# Editing a minibinder against an RNA-processing protein

The target is an RNA-processing protein, or possibly one domain of it.

Target sequence: MFEYKLKIPKARVNVLIGKEGRDKKRIEEELNVKIEIKGNEITIKGEDSLNSWTAQRIVKAIARGFSPQVALLLKNENYVFDLLDIKDWVGRSKKALVRLKGRVIGREGKAKKTIEEMCNVHISIYGKTIAIIGKAYNVDLARKAIVRLLEGAKHSTVYRMLEKNRRKLKMSDLSW

Starting binder sequence: RLTKRERREKRSKKFFFLQKKLKLLKRLKKRLKKSGDKEAKKIIEELLEEFIKLFDEFEDFKFQ

Structure prediction before any mutation:
């Protein structure tokens, strides 16, 4: 019996549960775990170490703003979940936090969407974190692009970097 | 002394290395599922549990 306990933002509890409990039930069934919810405290129990840990990863992804559908990609061995803490760049400044989140999102969300499309990843910006789900090489490239934006690089410079690496992204998908 | 950029690159390389090893262990577990080799299954489960601990320590970010 394996057990994981974690707290998630209260606003994400209903997203984890889903309409009529559908999303919680789906996670429980696909990973053969039991998910108990008390307020914002989540307990995951299972008989398999890897499945129970994977369910915890899925719940963490939902906690950081991903839909259950996207978070369930983590069941697939080719998909990884990476998390950036924006505080590493801004410390405690709320004004700087809002500004840097704005750079990564971009006007009308276009910067985030462009990186998602060029790298074939899912990106979630939630609270003080930026989270990435996708295949490992794609996540690594998206992480580098986001870090460059957080460091102040121009969006055009970052997009040029991504385009330059575009052939490697295609080859990585084919060879895996 | 490493710069901030160099520390991030070192972390990124380690992240990718750990993900690749985790993927290999997951694949080995899948292959052994059909096997009758109980000792190999036990070894893979022990490696997975140990690796999961190492991975969680590496990430060390607080959700709680």
């Amino acid at each position: 019996m394996f057990e994981y306990k974690l707290k998630i933002p209260k606003a994400r509890v209903n997203v984890l549960i889903g309409k009529e409990g559908r999303d919680k039930k789906r996670i429980e069934e696909e990973l053969n775990v039991k998910i108990e919810i008390k307020g914002n405290e989540i307990t995951i129990k299972g008989e398999d170490s890897l499945n129970s840990w994977t369910a915890q990863r899925i719940v963490k992804a939902i906690a950081r703003g991903f839909s259950p559908q996207v978070a369930l990609l983590l069941k697939n061995e080719n998909y990884v979940f990476d998390l950036l803490d924006i505080k590493d760049w801004v410390g405690r400044s709320k004004k700087a936090l809002v500004r840097l989140k704005g750079r990564v999102i971009g006007r009308e969300g276009k910067a985030k969407k462009t990186i998602e499309e060029m790298c074939n990843v899912h990106i979630s910006i939630y609270g003080k974190t930026i989270a990435i789900i996708g295949k490992a090489y794609n996540v690594d490239l998206a992480r580098k692009a986001i870090v460059r934006l957080l460091e102040g690089a121009k969006h055009s410079t970052v997009y040029r970097m991504l385009e330059k690496n575009r052939r490697k992204l295609k080859m990585s998908d084919l060879s895996w | 002394r490493l710069t901030k950029r160099e520390r991030r690159e070192k972390r990124s390389k380690k992240f990718f290395f750990l993900q690749k090893k985790l993927k290999l262990l997951k694949r080995l577990k899948k292959r052994l599922k059909k096997s009758g080799d109980k000792e190999a299954k036990k070894i893979i489960e022990e490696l997975l549990e140990e690796f999961i601990k190492l991975f969680d320590e590496f990430e060390d970010f607080k959700f709680q």

All structures and changes in binding described here come from computation, and none has been measured.

## 1. F15T and F61Q

In the starting binder, F15 of helix 1 rests against the target's V80 and D82, and F61 of helix 2 against its L83. Together, F15T and F61Q are predicted to improve binding, and the candidate becomes the current lead.

T15 only grazes target D82 and R143, and Q61 has no steady partner. Binder R11 moves its salt bridge from target D82 to D88, binder S12 moves its hydrogen bond from target D140 to R143, and binder R8 bonds to the D88 backbone. Shedding bulk may let helix 1 settle better, though neither edit can be credited alone.

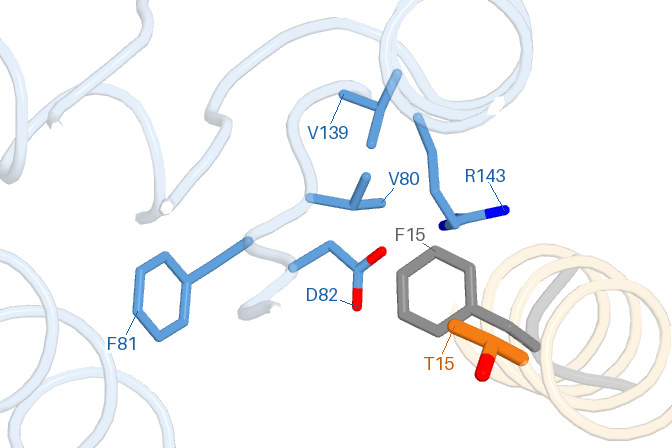
F15T, with the old side chain in gray, the new one in orange, and target V80, D82 and R143 in blue. Only one of the repeated predictions is pictured each time, with dashes for its possible hydrogen bonds; only those that persist from model to model count as bonds in the text.

## 2. S12D and D56L

S12D replaces the serine bonded to target R143, and D56L a helix 2 aspartate that touches and hydrogen-bonds to target W53. Computed binding goes down sharply.

L56 lies against target Y4 and W53 but cannot accept a hydrogen bond. D12 barely reaches target L84 and R143, and brings a negative charge near the target's acidic D140. Either lost bond, or that charge, could be responsible.

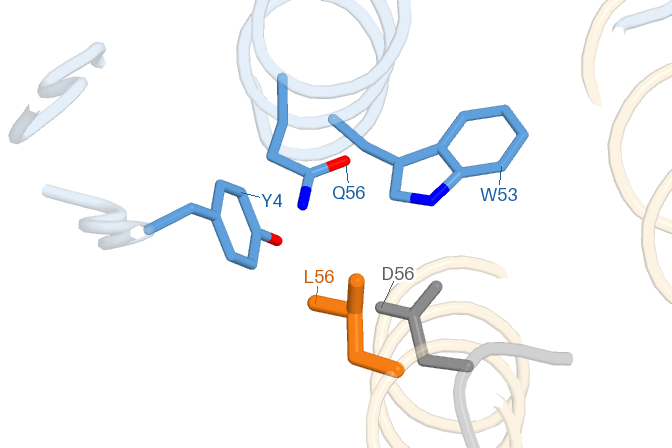
D56L beside target Y4, W53 and Q56.

## 3. R27T and F63Y

R27, in helix 1, forms a salt bridge with target E77, while F63, near the binder's C-terminus, covers target L83, L84 and D85. With R27T and F63Y, predicted binding is essentially unchanged, and the current lead stays.

T27 hardly meets E77. Y63 still touches L83 and D85 and adds a hydrogen bond to the L83 backbone. Either the salt bridge matters little or the new bond offsets its loss.

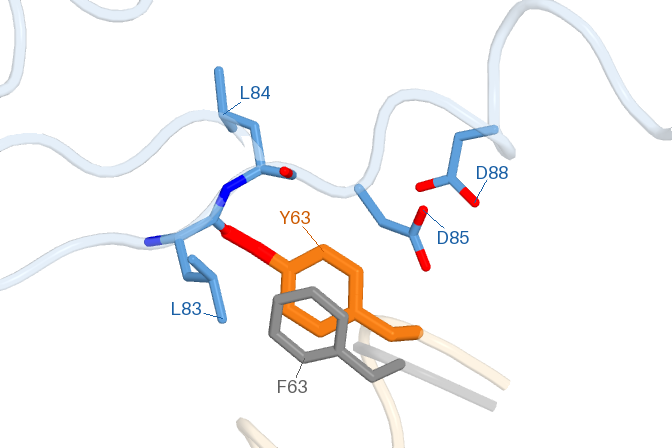
F63Y with target L83, L84, D85 and D88.

## 4. F16L

F16L shrinks a helix 1 side chain that sits against target A136, Y137 and D140. The result is neither a predicted gain nor a loss.

Leucine reaches the same residues, so this patch seems to accept a hydrophobic side chain with or without a ring. Binder R11 loses its salt bridge to target D88, as it does in the previous candidate, without evident cost.

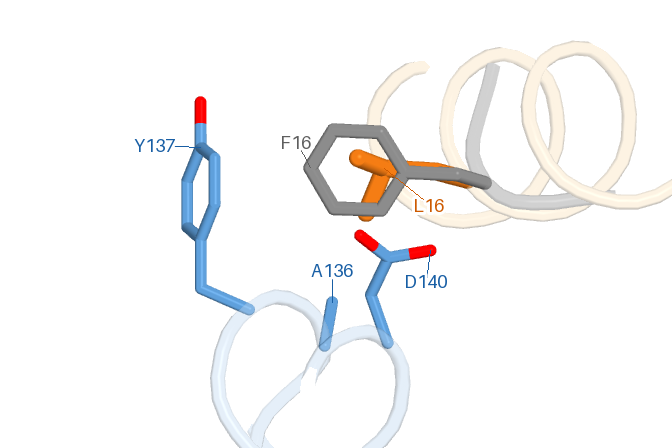
F16L against target A136, Y137 and D140.

## 5. K29R

Binder K29, late in helix 1, pairs with target D48. K29R leaves computed binding about where it was.

Arginine keeps the salt bridge and also touches target L50, while binder R27 loses its bridge to target E77. Either positive side chain appears to satisfy D48.

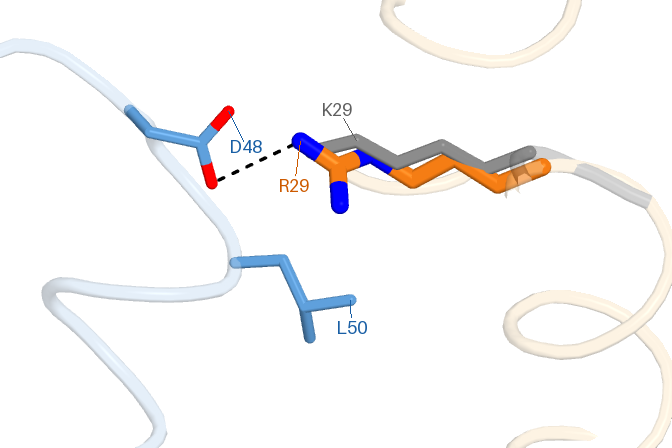
K29R near target D48 and L50.

## 6. R8Y

R8, early in helix 1, forms salt bridges with target D88 and E151, hydrogen-bonds to the D88 backbone and leans on target W89. R8Y is predicted to impair binding.

Tyrosine finds contacts with target L84, W89, R143 and V147, but gives up the salt bridges and the backbone bond. Between acidic residues, added packing is probably a poor substitute for a positive hydrogen-bond donor.

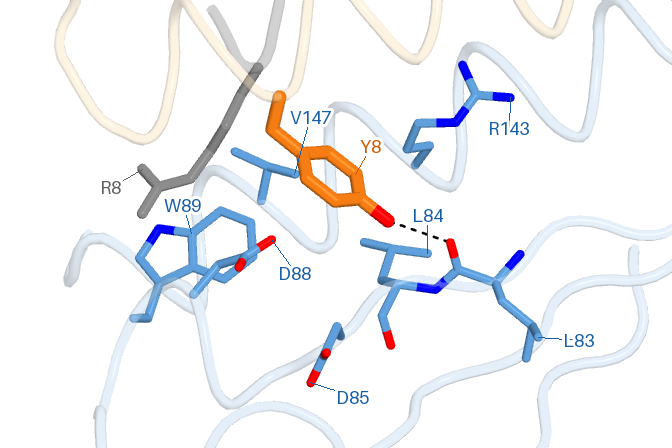
R8Y among target L84, D88, W89, R143 and V147.

## 7. F55L and F63I

F55L and F63I remove aromatic rings from helix 2, one touching target W53 and the other target L83, L84 and D85. The pair brings a predicted loss.

L55 still meets W53, but I63 makes no lasting contact, and binder K62 bonds to the L83 backbone instead. A poorer fit against the tryptophan or the vacated strand surface could explain the decline.

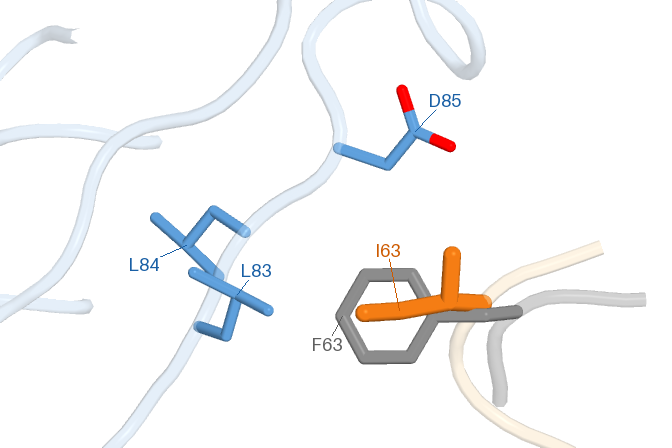
F63I alongside target L83, L84 and D85.

## 8. K29R and F63N

K29R again replaces the partner of target D48, now with F63N, which takes the ring off target L83, L84 and D85. Computed binding holds roughly steady.

R29 keeps its salt bridge and touches target L50, while N63 only brushes L83 and D85. Since K29R is neutral alone, the ring at 63 looks dispensable. This shifts suspicion for the preceding loss toward F55L, although isoleucine at 63 could carry its own penalty.

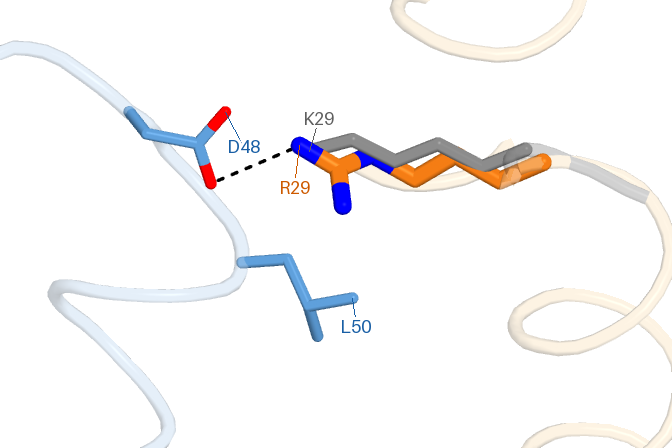
K29R with target D48 and L50.

## 9. K23I

K23, in helix 1, lies against target E77, N78 and W176 and hydrogen-bonds to N78. With K23I, computed binding goes up, and this candidate becomes the current lead, carrying F15T and F61Q with it.

Isoleucine keeps contact with N78 and W176 and reaches target V80. A branched hydrophobic side chain probably suits the space between valine and tryptophan better than a charged one, which is costly to shield from water. The predicted gain comes despite losing both the hydrogen bond and binder R27's salt bridge to E77.

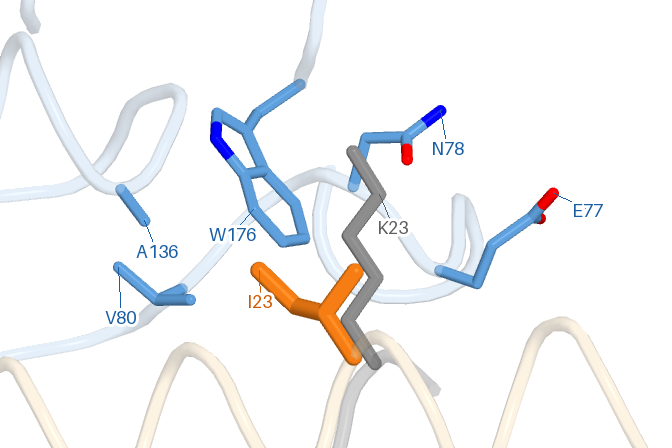
K23I among target E77, N78, V80 and W176.

## 10. E9F

E9, in helix 1, has no stable contact with the target. E9F makes no appreciable difference to predicted binding.

Phenylalanine finds no partner either, so its hydrophobic surface presumably goes unused.

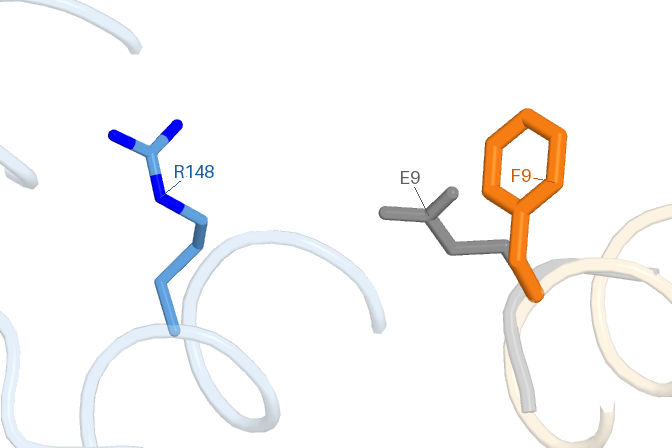
E9F and target R148.

## 11. K4T and L22R

Both edits fall in helix 1, K4T at a residue that skims target D88 and L22R at one that rests on target W53. A large predicted loss follows.

T4 remains marginal. R22 still touches W53, but binder I23 loses contact with target V80. The likelier cause is the charge placed in the hydrophobic cluster around W53, though L22R is not tested alone.

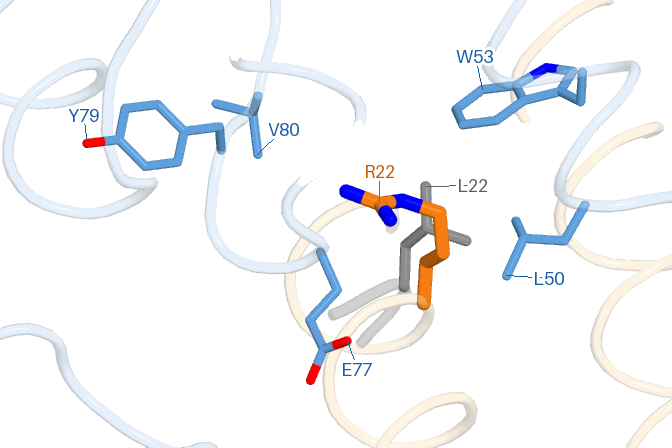
L22R with target L50, W53, E77, Y79 and V80.

## 12. R8K and R31I

In the current lead, R8 bonds to the backbone of target D88 and touches target W89, whereas binder R31 has no steady target contact. R8K with R31I is predicted to impair binding severely.

K8 forms a salt bridge with D88 but loses the backbone bond and W89, and binder F16 leaves target Y137. I31 stays clear of the target. The changed grip at position 8 or an indirect effect of I31 could be at fault.

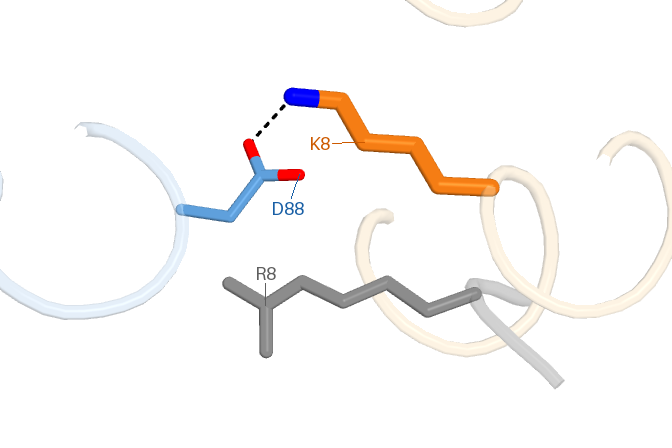
R8K near target D88, with the old binder laid onto the new pose.

## 13. E9R and K26Q

E9R changes a binder residue with no steady partner, and K26Q a helix 1 lysine lying across target L50 and E77. Computed binding falls steeply.

The binder shifts its pose. R9 takes over the D88 backbone bond and W89 contact previously held by R8, which turns to target D85. Q26 keeps its neighbours but offers E77 no positive charge. Because phenylalanine is tolerated at 9, losing the glutamate seems harmless; competition between the arginines, or the lost charge at 26, is more plausible.

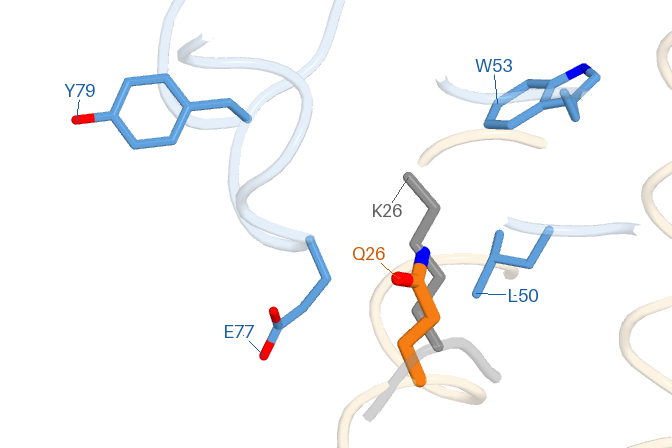
K26Q with target L50, W53, E77 and Y79.

## 14. R5L and E49R

Binder R5 forms a salt bridge with target E151 but sits near the like-charged R148, and binder E49, in helix 2, touches target F2 and S49. R5L and E49R together leave predicted binding much the same.

L5 scarcely contacts E151, and R49 retains only F2. Removing R5 may cancel an attraction and a repulsion at once, and position 49 appears not to need a negative charge.

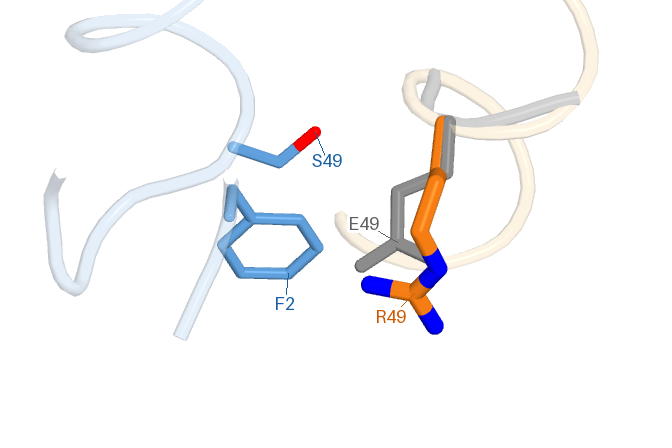
E49R beside target F2 and S49.

## 15. R27K

In the current lead, R27 hydrogen-bonds to target N78 and the backbone of target S175. No clear change in computed binding accompanies R27K.

Lysine keeps the N78 bond and trades S175 for contact with target E77. This loop surface seems to accommodate either arrangement.

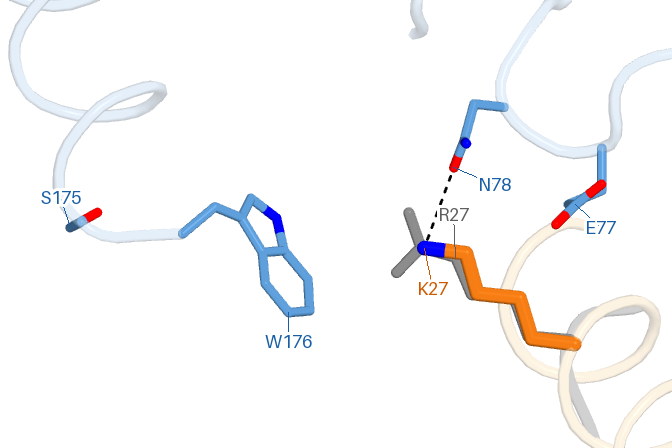
R27K among target E77, N78, S175 and W176.

## 16. R8K

R8K now comes alone, replacing the arginine that holds the target's D88 backbone and W89. Predicted binding stays about level.

Lysine preserves both interactions, as a long, positive donor can and tyrosine does not. The large predicted loss in candidate 12 therefore points to R31I or to the combination, although position 31 has no target contact to explain it.

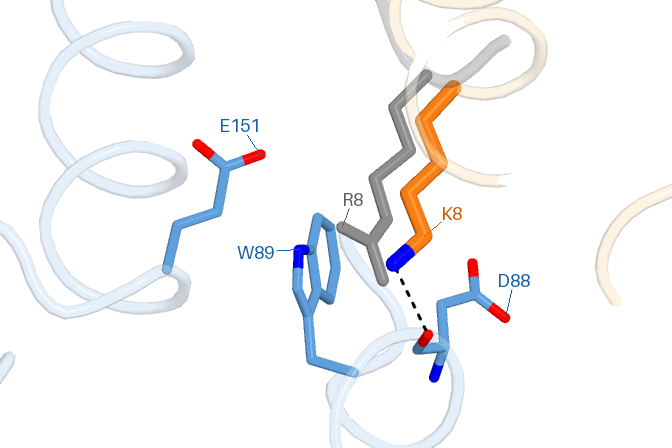
R8K with target D88, W89 and E151.

## 17. R11S and K20I

R11S shortens a helix 1 residue that now only grazes target D88, and K20I replaces one lying against target W176. The predicted loss is large.

S11 has no steady contact, and I20 still meets W176. Elsewhere, binder T15 leaves target R143 and binder D56 stops packing against target W53. The local contacts do not explain so large an effect, though removing positive charges near acidic target residues may contribute.

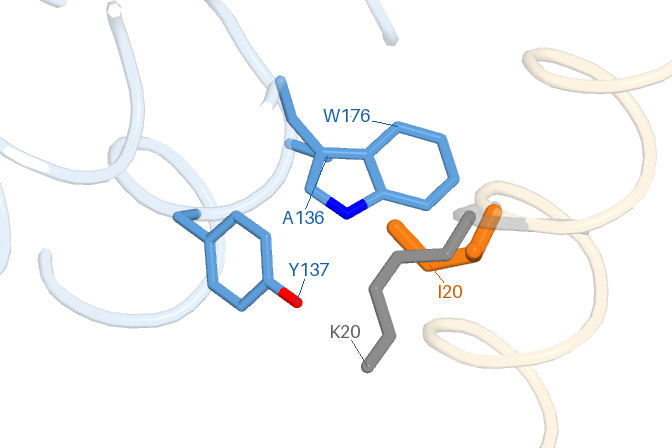
K20I near target A136, Y137 and W176.

## 18. K29R

K29R is applied to the lead that carries I23, where K29 still pairs with target D48. Computed binding scarcely moves.

Arginine again keeps the salt bridge and adds contact with target L50, which appears to be worth little in either background.

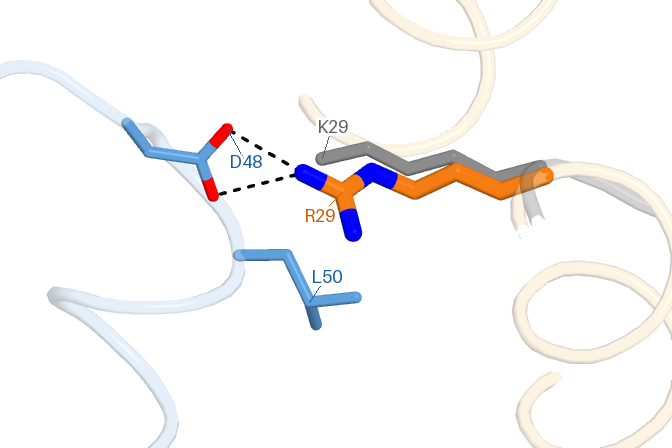
K29R next to target D48 and L50.

## 19. R1M and R27K

R1M alters the binder's N-terminal residue, which has no steady target contact, and R27K the arginine bonded to target N78 and S175. The candidate is predicted to bind about as well as the current lead.

M1 remains unengaged, and K27 bonds to N78 and touches target E77, just as it does alone. Position 1 seems to contribute little.

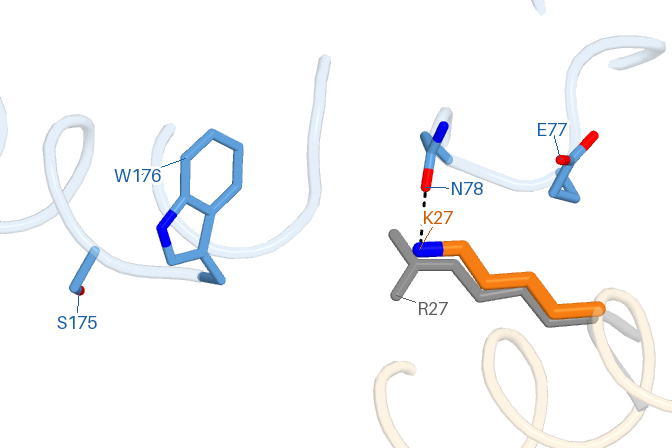
R27K with target E77, N78, S175 and W176.

## What the predictions favor

The best design is candidate 9, which carries F15T, K23I and F61Q. It shows a large predicted gain over the start, and its interface is modelled with confidence.

Final binder sequence: RLTKRERREKRSKKTFFLQKKLILLKRLKKRLKKSGDKEAKKIIEELLEEFIKLFDEFEDQKFQ

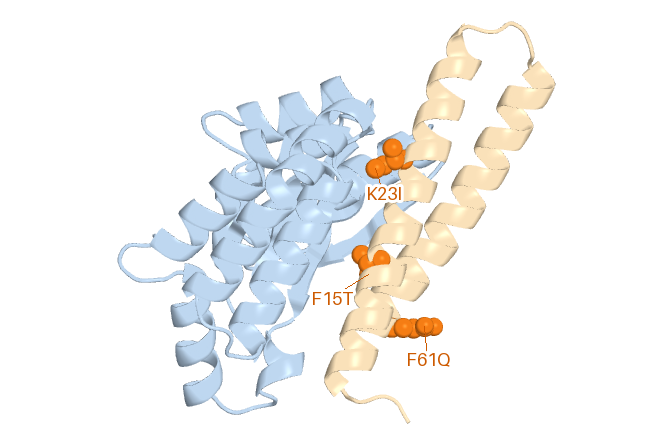
The whole final complex, with the target in pale blue, the binder in pale orange and the side chains that differ from the start as orange spheres.

The predictions favor a hydrophobic centre. Isoleucine at binder position 23, against target V80 and W176, is the only edit to give a predicted gain alone. Binder L22, I52 and F55 surround target W53, and D56 hydrogen-bonds to it. Candidates that alter 22, 55 or 56 all lose computed binding, although each carries a second edit. Position 16 accepts phenylalanine or leucine against target A136 and Y137.

Around this centre, the predictions favor well-placed polar groups: arginine or lysine at binder position 8 for target D88 and W89, either one at 29 for target D48, and probably serine at 12 for target R143. Threonine at 15 and glutamine at 61 are preferred, as a pair, to phenylalanines. Positions 1, 5, 27, 49 and 63 appear more forgiving.

The clearest edit to avoid is tyrosine at 8. On the weaker evidence of paired edits, the predictions also argue against a charge at 22, an acid at 12, leucine at 55 or 56, an arginine at 9 that competes with R8, isoleucine at 31, and stripping the positive charges from 11, 20 or 26.